# Side-chain swaps in a minibinder for Roseburia GabR

The target is the HTH-type transcriptional regulatory protein GabR from Roseburia, possibly a single domain of it.

Target sequence: MQPDCRDIKPVYEQITDGIRKMIITHAIPEGEKLPSVRELASKFAVNPNAVRKAYQELEEEGYVCDREGERMAASEKQIAELIRKELLQEFDTVVIRLQNMSVRTEELTGRMWKLAGGSKDFD

Starting minibinder, 69 residues: SLKKLYKEEKKKAKKVLKKNLKKFKKEGNEEGVKIVEELLKEVKAIPDGKRPSTEFLIAVFLMEQQNNQ

Folding the sequences together gives this model.
Amino acid sequence: MQPDCRDIKPVYEQITDGIRKMIITHAIPEGEKLPSVRELASKFAVNPNAVRKAYQELEEEGYVCDREGERMAASEKQIAELIRKELLQEFDTVVIRLQNMSVRTEELTGRMWKLAGGSKDFD
Amino acid sequence: SLKKLYKEEKKKAKKVLKKNLKKFKKEGNEEGVKIVEELLKEVKAIPDGKRPSTEFLIAVFLMEQQNNQ
Repeated sequence: MQPDCRDIKPVYEQITDGIRKMIITHAIPEGEKLPSVRELASKFAVNPNAVRKAYQELEEEGYVCDREGERMAASEKQIAELIRKELLQEFDTVVIRLQNMSVRTEELTGRMWKLAGGSKDFD
Repeated sequence: SLKKLYKEEKKKAKKVLKKNLKKFKKEGNEEGVKIVEELLKEVKAIPDGKRPSTEFLIAVFLMEQQNNQ
């Protein structure tokens, strides 16, 4: 049982994770303008350095685009590709951990085919 | 489905704002009280099924994060 990761992460990472989730869930629609760091800091008394760093990380990840000095949420197609890439990386990590536990390749592939609803040549 | 999402986001925002209002009043943080009261007025003015502004959503989220520190 892990402790709540929010208690041990830097503040900017917590902000990054929250805004990414809002973009992925469409609470912030694709192409939507994000408020500037200055707008948030002056209007809502929030830490501008943490917001700036979170925006920079979201841009680097591809969830936020910068066009003519304005930050915007990435397109739905871009978001889907980013999510797919992350899920495949997690899948690779889990497969390696299972192999380290002596789960054979044949078992892994057979399990994958059963999950996909397949009864092809594997079975 | 987006209208349902926006209604739920409005509901969450009201919860966060009311919790923060209570906290700021207990702490004697008058600036925080004013900010939350303005945000409560803004969320009440949003028609049902309309999306809260992205600025509003991010502001409420940031306020929630600062409280959970």

The site combines nonpolar target residues, including Ile15, Met22, Ile28, Pro35, Leu40, Phe44 and Val46, with the charged Glu32 and Lys43. The binder meets it mainly through its third helix, helped by its second helix and the loop residue Arg51.

All structures and binding effects described here are computed predictions, not measurements. Each step makes one swap in the reference, meaning the best design so far, which is initially the starting minibinder.

## Step 1: Thr54Ala

Is the binder predicted to attach better after Thr54Ala?

Result: No, less well. Thr54, on the binder's third helix, rests against target Ile28 and Glu32 and hydrogen-bonds to Glu32. Alanine is smaller and has no hydroxyl, which may weaken this anchor, but the modelled placement is too uncertain to show new contacts.

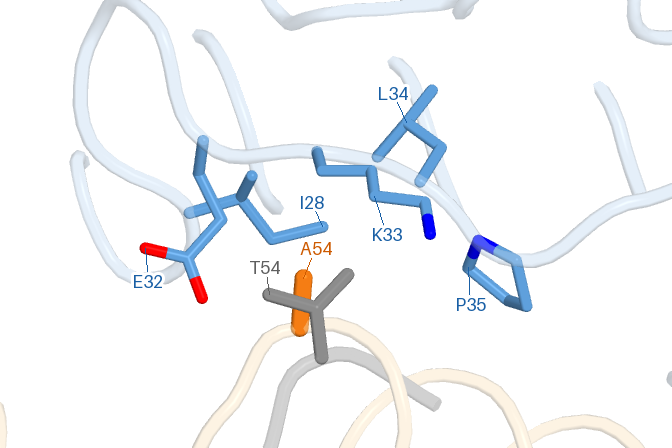
Thr54Ala near target Ile28 and Glu32, with the old side chain gray, the new one orange and target residues blue. Throughout, dashed lines are the polar contacts of just the one model drawn; the text follows the consensus of the predictions, so the two can differ.

## Step 2: Thr54Glu

Is Thr54Glu expected to be beneficial, detrimental or neutral?

Result: Detrimental, and again the binder cannot be placed reliably. Glutamate would put a negative charge beside target Glu32, replacing a hydrogen-bond donor with a likely source of repulsion.

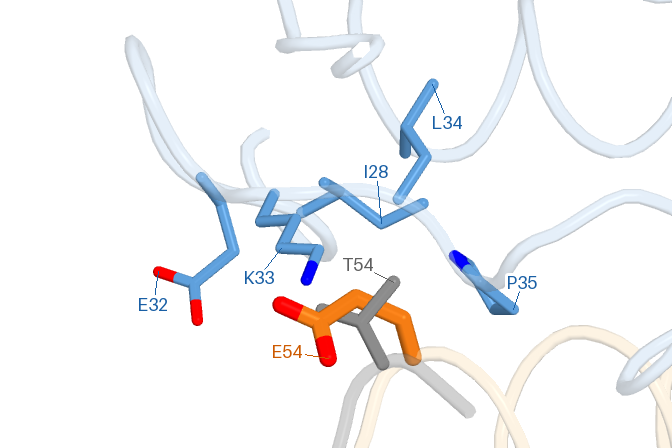
Thr54Glu with target Ile28, Glu32 and Lys33.

## Step 3: Thr54Val

Does Thr54Val enhance predicted binding?

Result: No, it diminishes it, with no dependable bound structure. Valine has nearly the shape of threonine but lacks its hydroxyl. None of the three replacements can donate the hydrogen bond to target Glu32, which suggests that this bond helps seat the binder. Thr54 stays.

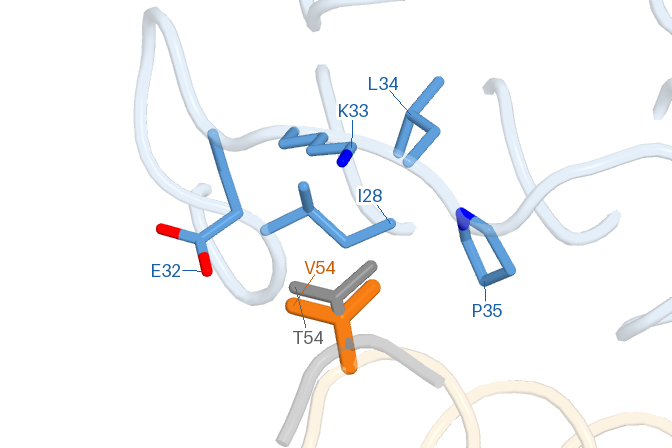
Thr54Val with target Ile28, Glu32 and Pro35.

## Step 4: Gln65Ile

Does the modelled binder hold the target better after Gln65Ile?

Result: Yes, far better. Gln65, late in the binder's third helix, only grazes target Gln14. Isoleucine packs against both Gln14 and Ile15, and binder Gln69 gains contact with target Val11. A branched hydrocarbon probably covers this partly nonpolar surface better than an amide does. The Gln65Ile design becomes the reference.

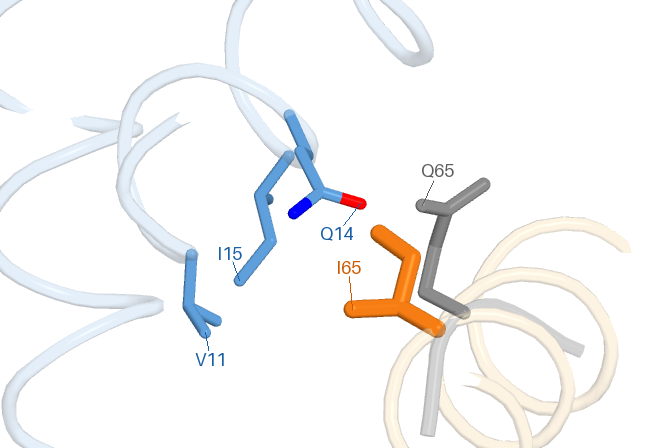
Gln65Ile with target Val11, Gln14 and Ile15.

## Step 5: Tyr6Ile

Which label fits the predicted effect of Tyr6Ile: beneficial, detrimental or neutral?

Result: Detrimental. Tyr6, on the binder's first helix, brushes target His26, whereas isoleucine makes no lasting contact. Binder Arg51 also loses its packing on target Pro29 and its salt bridge to Glu32, and binder Gln69 leaves target Val11. The tyrosine may therefore matter indirectly, by helping position other parts of the binder.

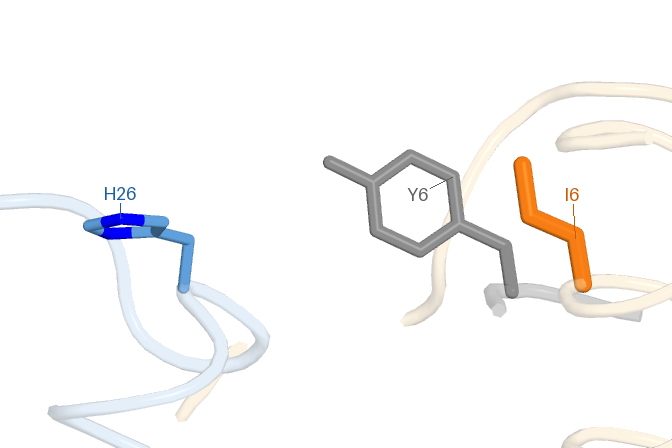
Tyr6Ile with target His26.

## Step 6: Leu62Met

Is computed binding enhanced by Leu62Met?

Result: No, it is greatly diminished. In the reference, Leu62 on the third helix sits among target Ile15, Leu40, Val46 and Val51. Methionine keeps only Ile15 and Val46, while binder Glu55 loses target Phe44 and binder Gln69 loses target Val11. Both side chains are nonpolar, so the difference probably lies in shape.

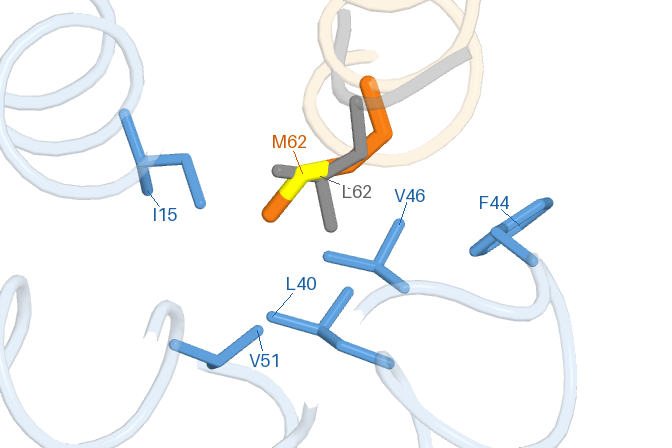
Leu62Met with target Ile15, Leu40, Val46 and Val51.

## Step 7: Gln66Lys

Should we expect better attachment after Gln66Lys?

Result: No, poorer attachment. Gln66, near the end of the binder's third helix, lies against target Val46. Lysine only skims Ala45, and binder Leu62 loses target Leu40. The new charge finds no partner, and lysine seems to fit this edge of the site less well.

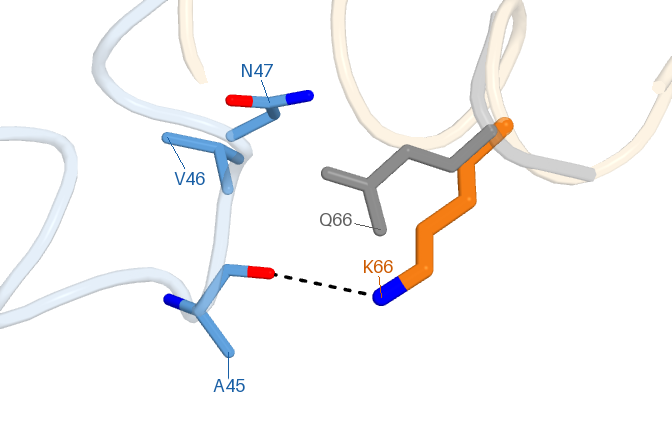
Gln66Lys with target Ala45, Val46 and Asn47.

## Step 8: Ile58Trp

Does Ile58Trp come out as beneficial, detrimental or neutral in the prediction?

Result: Strongly detrimental. Ile58, in the middle of the binder's third helix, nestles against target Ile28, Pro35 and Leu40. Tryptophan may be too bulky for that space, although the modelled complex is too uncertain to confirm a clash.

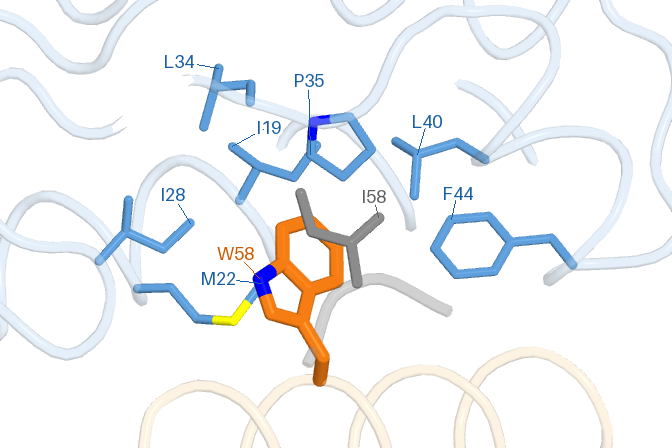
Ile58Trp with target Ile28, Leu34, Pro35 and Leu40.

## Step 9: Leu62Ile

Does Leu62Ile strengthen predicted binding?

Result: No, it weakens it sharply. Like methionine, isoleucine keeps target Ile15 and Val46 but loses Leu40 and Val51. Elsewhere, binder Leu57 leaves target Ala27. Binder Phe24 reaches target Ala45, binder Ile35 reaches target Lys43, and binder Arg51 hydrogen-bonds to the target backbone at Ala27, but these gains do not compensate. Isoleucine is an isomer of leucine, which again points to shape. Leu62 stays.

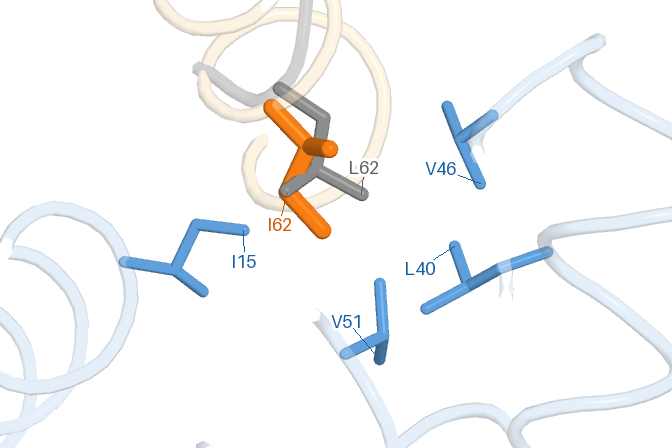
Leu62Ile with target Ile15, Leu40, Val46 and Val51.

## Step 10: Gln66Met

Is the binder computed to attach better with Gln66Met?

Result: No, much less well. Methionine gives up glutamine's contact with target Val46 and settles nowhere else on the target. Binder Glu55 also loses target Phe44, and binder Gln69 loses target Val11. A nonpolar neighbour such as Val46 does not guarantee that a more nonpolar side chain will pack against it.

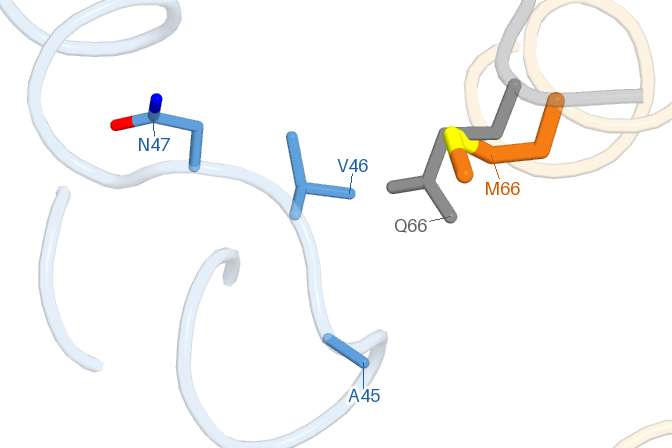
Gln66Met with target Ala45, Val46 and Asn47.

## Step 11: Tyr6Arg

Is the modelled effect of Tyr6Arg beneficial, detrimental or neutral?

Result: Highly detrimental. The light touch on target His26 disappears, and arginine finds no stable partner on the target. Binder Met63 gains contact with target Phe44. These small changes do not explain so large a drop.

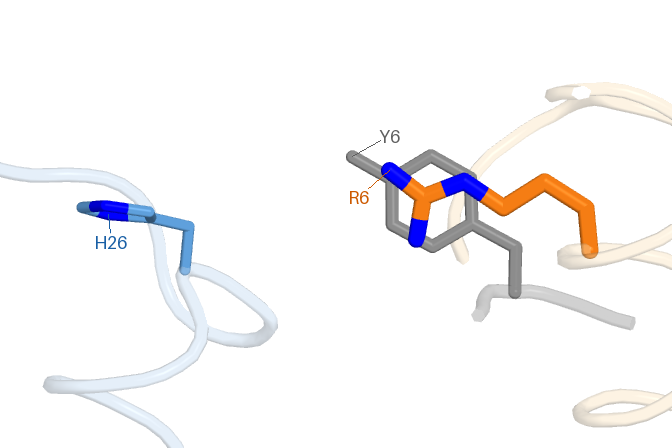
Tyr6Arg with target His26.

## Step 12: Leu5Glu

Is binding expected to be enhanced by Leu5Glu?

Result: No, greatly diminished. Leu5, on the binder's first helix, covers target Ala27. Glutamate does not hold that contact, probably because a carboxylate gains little beside a methyl group and prefers water. A new contact between binder Ile35 and target Lys43 does not offset the loss, and Leu5 stays.

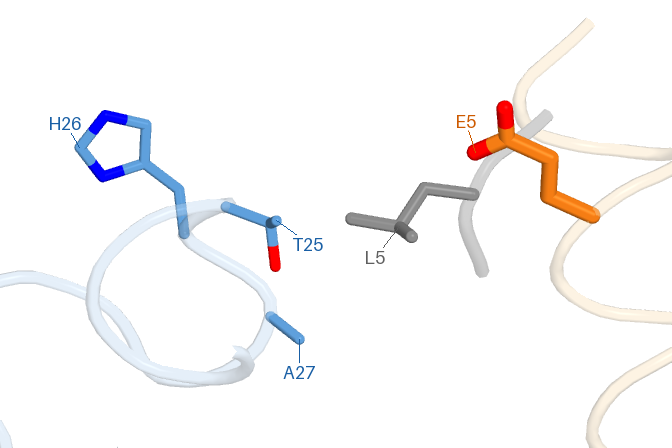
Leu5Glu with target Thr25, His26 and Ala27.

## Step 13: Glu55Lys

Does the prediction show better attachment after Glu55Lys?

Result: No, far poorer attachment. Glu55, on the binder's third helix, packs against target Pro35 and Phe44 and forms a salt bridge with Lys43, while lying near the like-charged Glu39. Lysine reverses the arrangement, pairing with Glu39 but sitting close to Lys43. It keeps Pro35 and loses Phe44. The lost packing and the repulsion from Lys43 may together outweigh the new salt bridge.

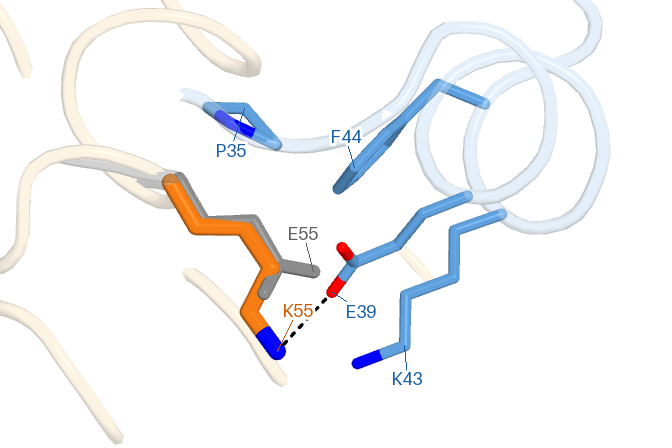
Glu55Lys with target Pro35, Glu39, Lys43 and Phe44.

## Step 14: Ile58Phe

For predicted binding, is Ile58Phe beneficial, detrimental or neutral?

Result: Detrimental. Phenylalanine keeps isoleucine's contacts with target Ile28, Pro35 and Leu40 and adds Ile19, Leu34 and Tyr55. However, binder Leu39 loses target Phe44, binder Glu55 loses target Pro35, and binder Leu62 loses target Val51. The ring seems to gain contacts at its neighbours' expense. Together with the tryptophan result, this suggests a size limit, and Ile58 stays.

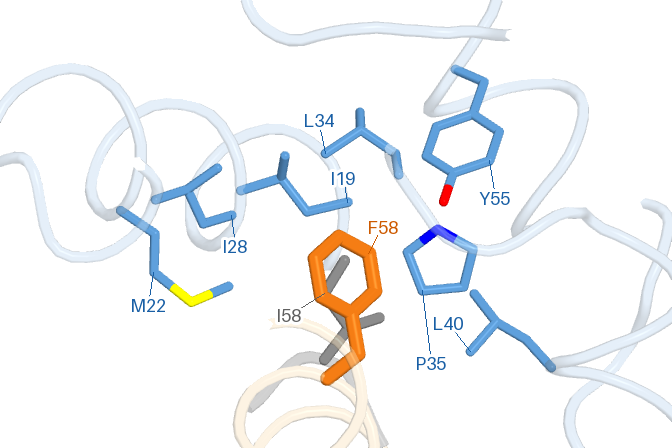
Ile58Phe with target Ile19, Ile28, Leu34, Pro35, Leu40 and Tyr55.

## Step 15: Tyr6Leu

Does Tyr6Leu enhance modelled binding?

Result: No, it diminishes it greatly. Leucine loses the glancing contact with target His26. Binder Arg51 also loses its salt bridge to target Glu32, and binder Leu57 leaves target Ala27. All three replacements for Tyr6 fare worse, so its ring may support the binder's own structure, though the contacts do not establish this.

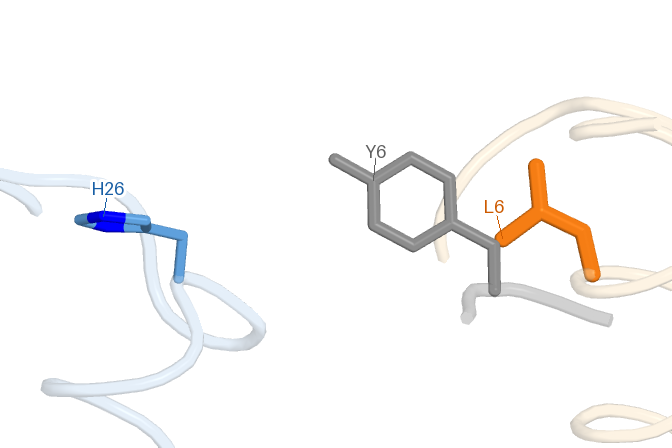
Tyr6Leu with target His26.

## Step 16: Phe61His

Is the binder expected to attach better after Phe61His?

Result: Yes, better. Phe61, on the binder's third helix, lies over target Ile15, Gly18 and Met22. Histidine keeps that packing and adds a hydrogen bond to the backbone of target Gln14. A flat ring with a polar nitrogen plausibly suits this spot, where glycine leaves the target's backbone accessible.

Binder Arg51 also gains a hydrogen bond to the backbone of target Ala27, and binder Ile58 reaches target Ile19. Binder Leu62 loses target Leu40 and Val51, and binder Gln69 loses target Val11, so those contacts appear dispensable and may not fully explain the earlier setbacks. The reference now carries Phe61His+Gln65Ile.

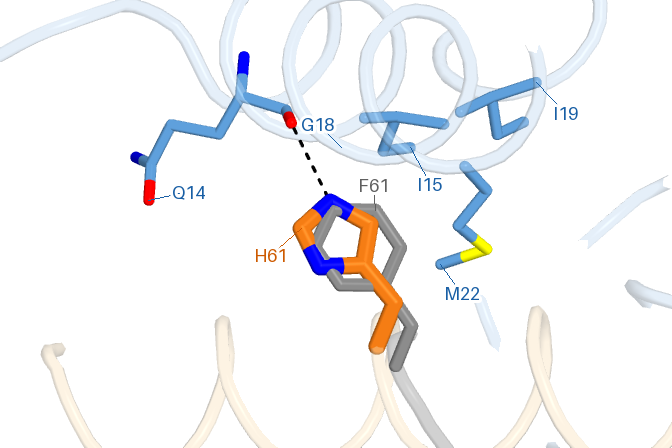
Phe61His with target Gln14, Ile15, Gly18 and Met22.

## Step 17: Gln66Phe

Is Gln66Phe computed to be beneficial, detrimental or neutral?

Result: Strongly detrimental. In the current reference, Gln66 only brushes target Phe44, Ala45 and Val46. Phenylalanine packs against Val11 and Val46, binder His61 gains a hydrogen bond to the backbone of target Ile15, and binder Leu62 regains target Leu40. These added contacts leave the drop unexplained. Glutamine stays, having outperformed lysine, methionine and phenylalanine.

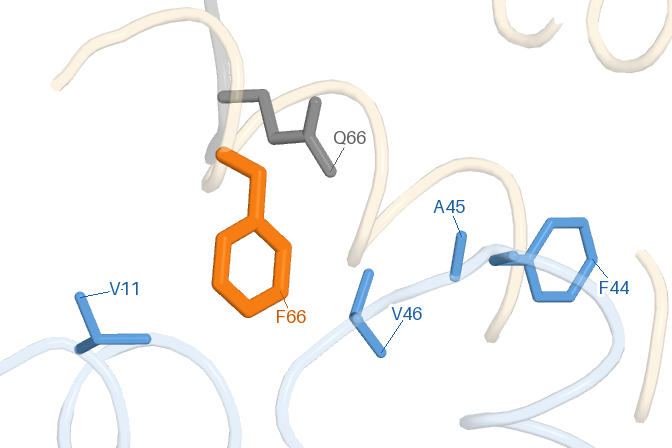
Gln66Phe with target Val11, Phe44, Ala45 and Val46.

## Step 18: Glu55Gln

Is predicted binding enhanced by Glu55Gln?

Result: No, it is essentially unaltered. Glutamine keeps the packing on target Pro35 and Phe44 while removing both the salt bridge to Lys43 and the like-charge encounter with Glu39. The two electrical changes may roughly cancel. Set beside the lysine result, this suggests that keeping the packing and avoiding positive charge matter more than forming a salt bridge. The reference keeps Glu55.

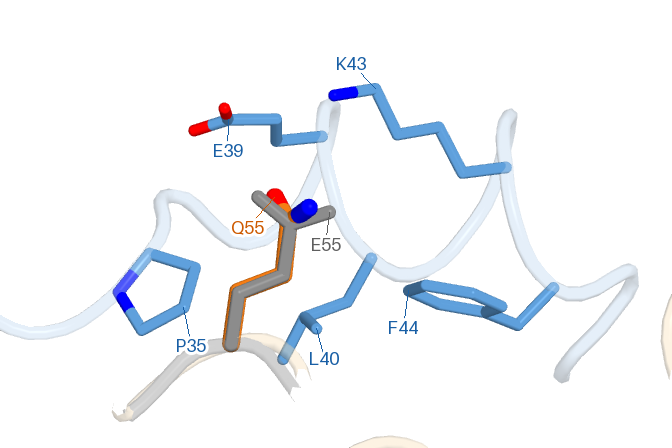
Glu55Gln with target Pro35, Glu39, Lys43 and Phe44.

## The final design

The best design overall is Phe61His+Gln65Ile. It is predicted to bind far better than the starting minibinder, and its interface is modelled with confidence.

Final sequence: SLKKLYKEEKKKAKKVLKKNLKKFKKEGNEEGVKIVEELLKEVKAIPDGKRPSTEFLIAVHLMEIQNNQ

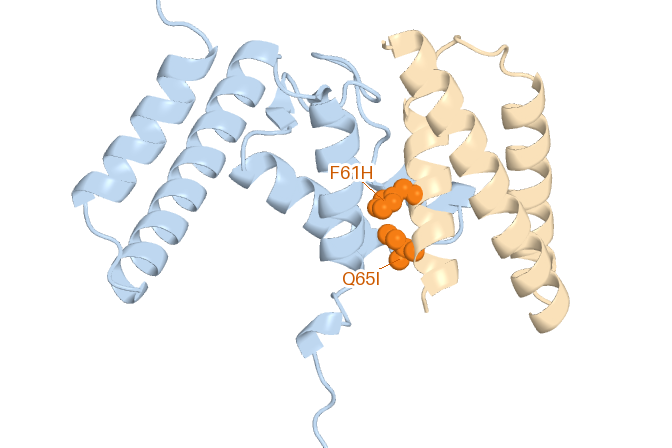
The whole final complex, with the target pale blue, the binder pale orange and the side chains changed by Phe61His+Gln65Ile as orange spheres.

## What does this target want from a binder?

The predictions favor a binder whose third helix lays closely fitted side chains across the target's nonpolar surface. They favor isoleucine at binder position 58, against target Ile19, Ile28, Pro35 and Leu40, and leucine at 62, against target Ile15 and Val46. At 65, isoleucine covers target Gln14 and Ile15 better than glutamine does.

Polar groups are favored where they meet a specific partner. Binder Thr54 offers a hydroxyl to target Glu32, and binder His61 combines ring packing with a hydrogen bond to the backbone of target Gln14. Position 55 accepts glutamate or glutamine against target Pro35 and Phe44.

Around the edges, the predictions favor keeping binder Leu5 on target Ala27, along with binder Tyr6 and Gln66, whose value is less well explained. Binder Ile35, Leu39 and Ala59 on target Phe44, binder Leu57 on target Ala27, and binder Arg51 paired with target Glu32 complete the interface, though no swap tests them.

The predictions argue against large aromatic rings at binder position 58, methionine or isoleucine at 62, loss of the hydroxyl at 54, lysine at 55 and glutamate at 5. They also warn against choosing a side chain simply because it touches more of the target, as phenylalanine does at 58 and 66.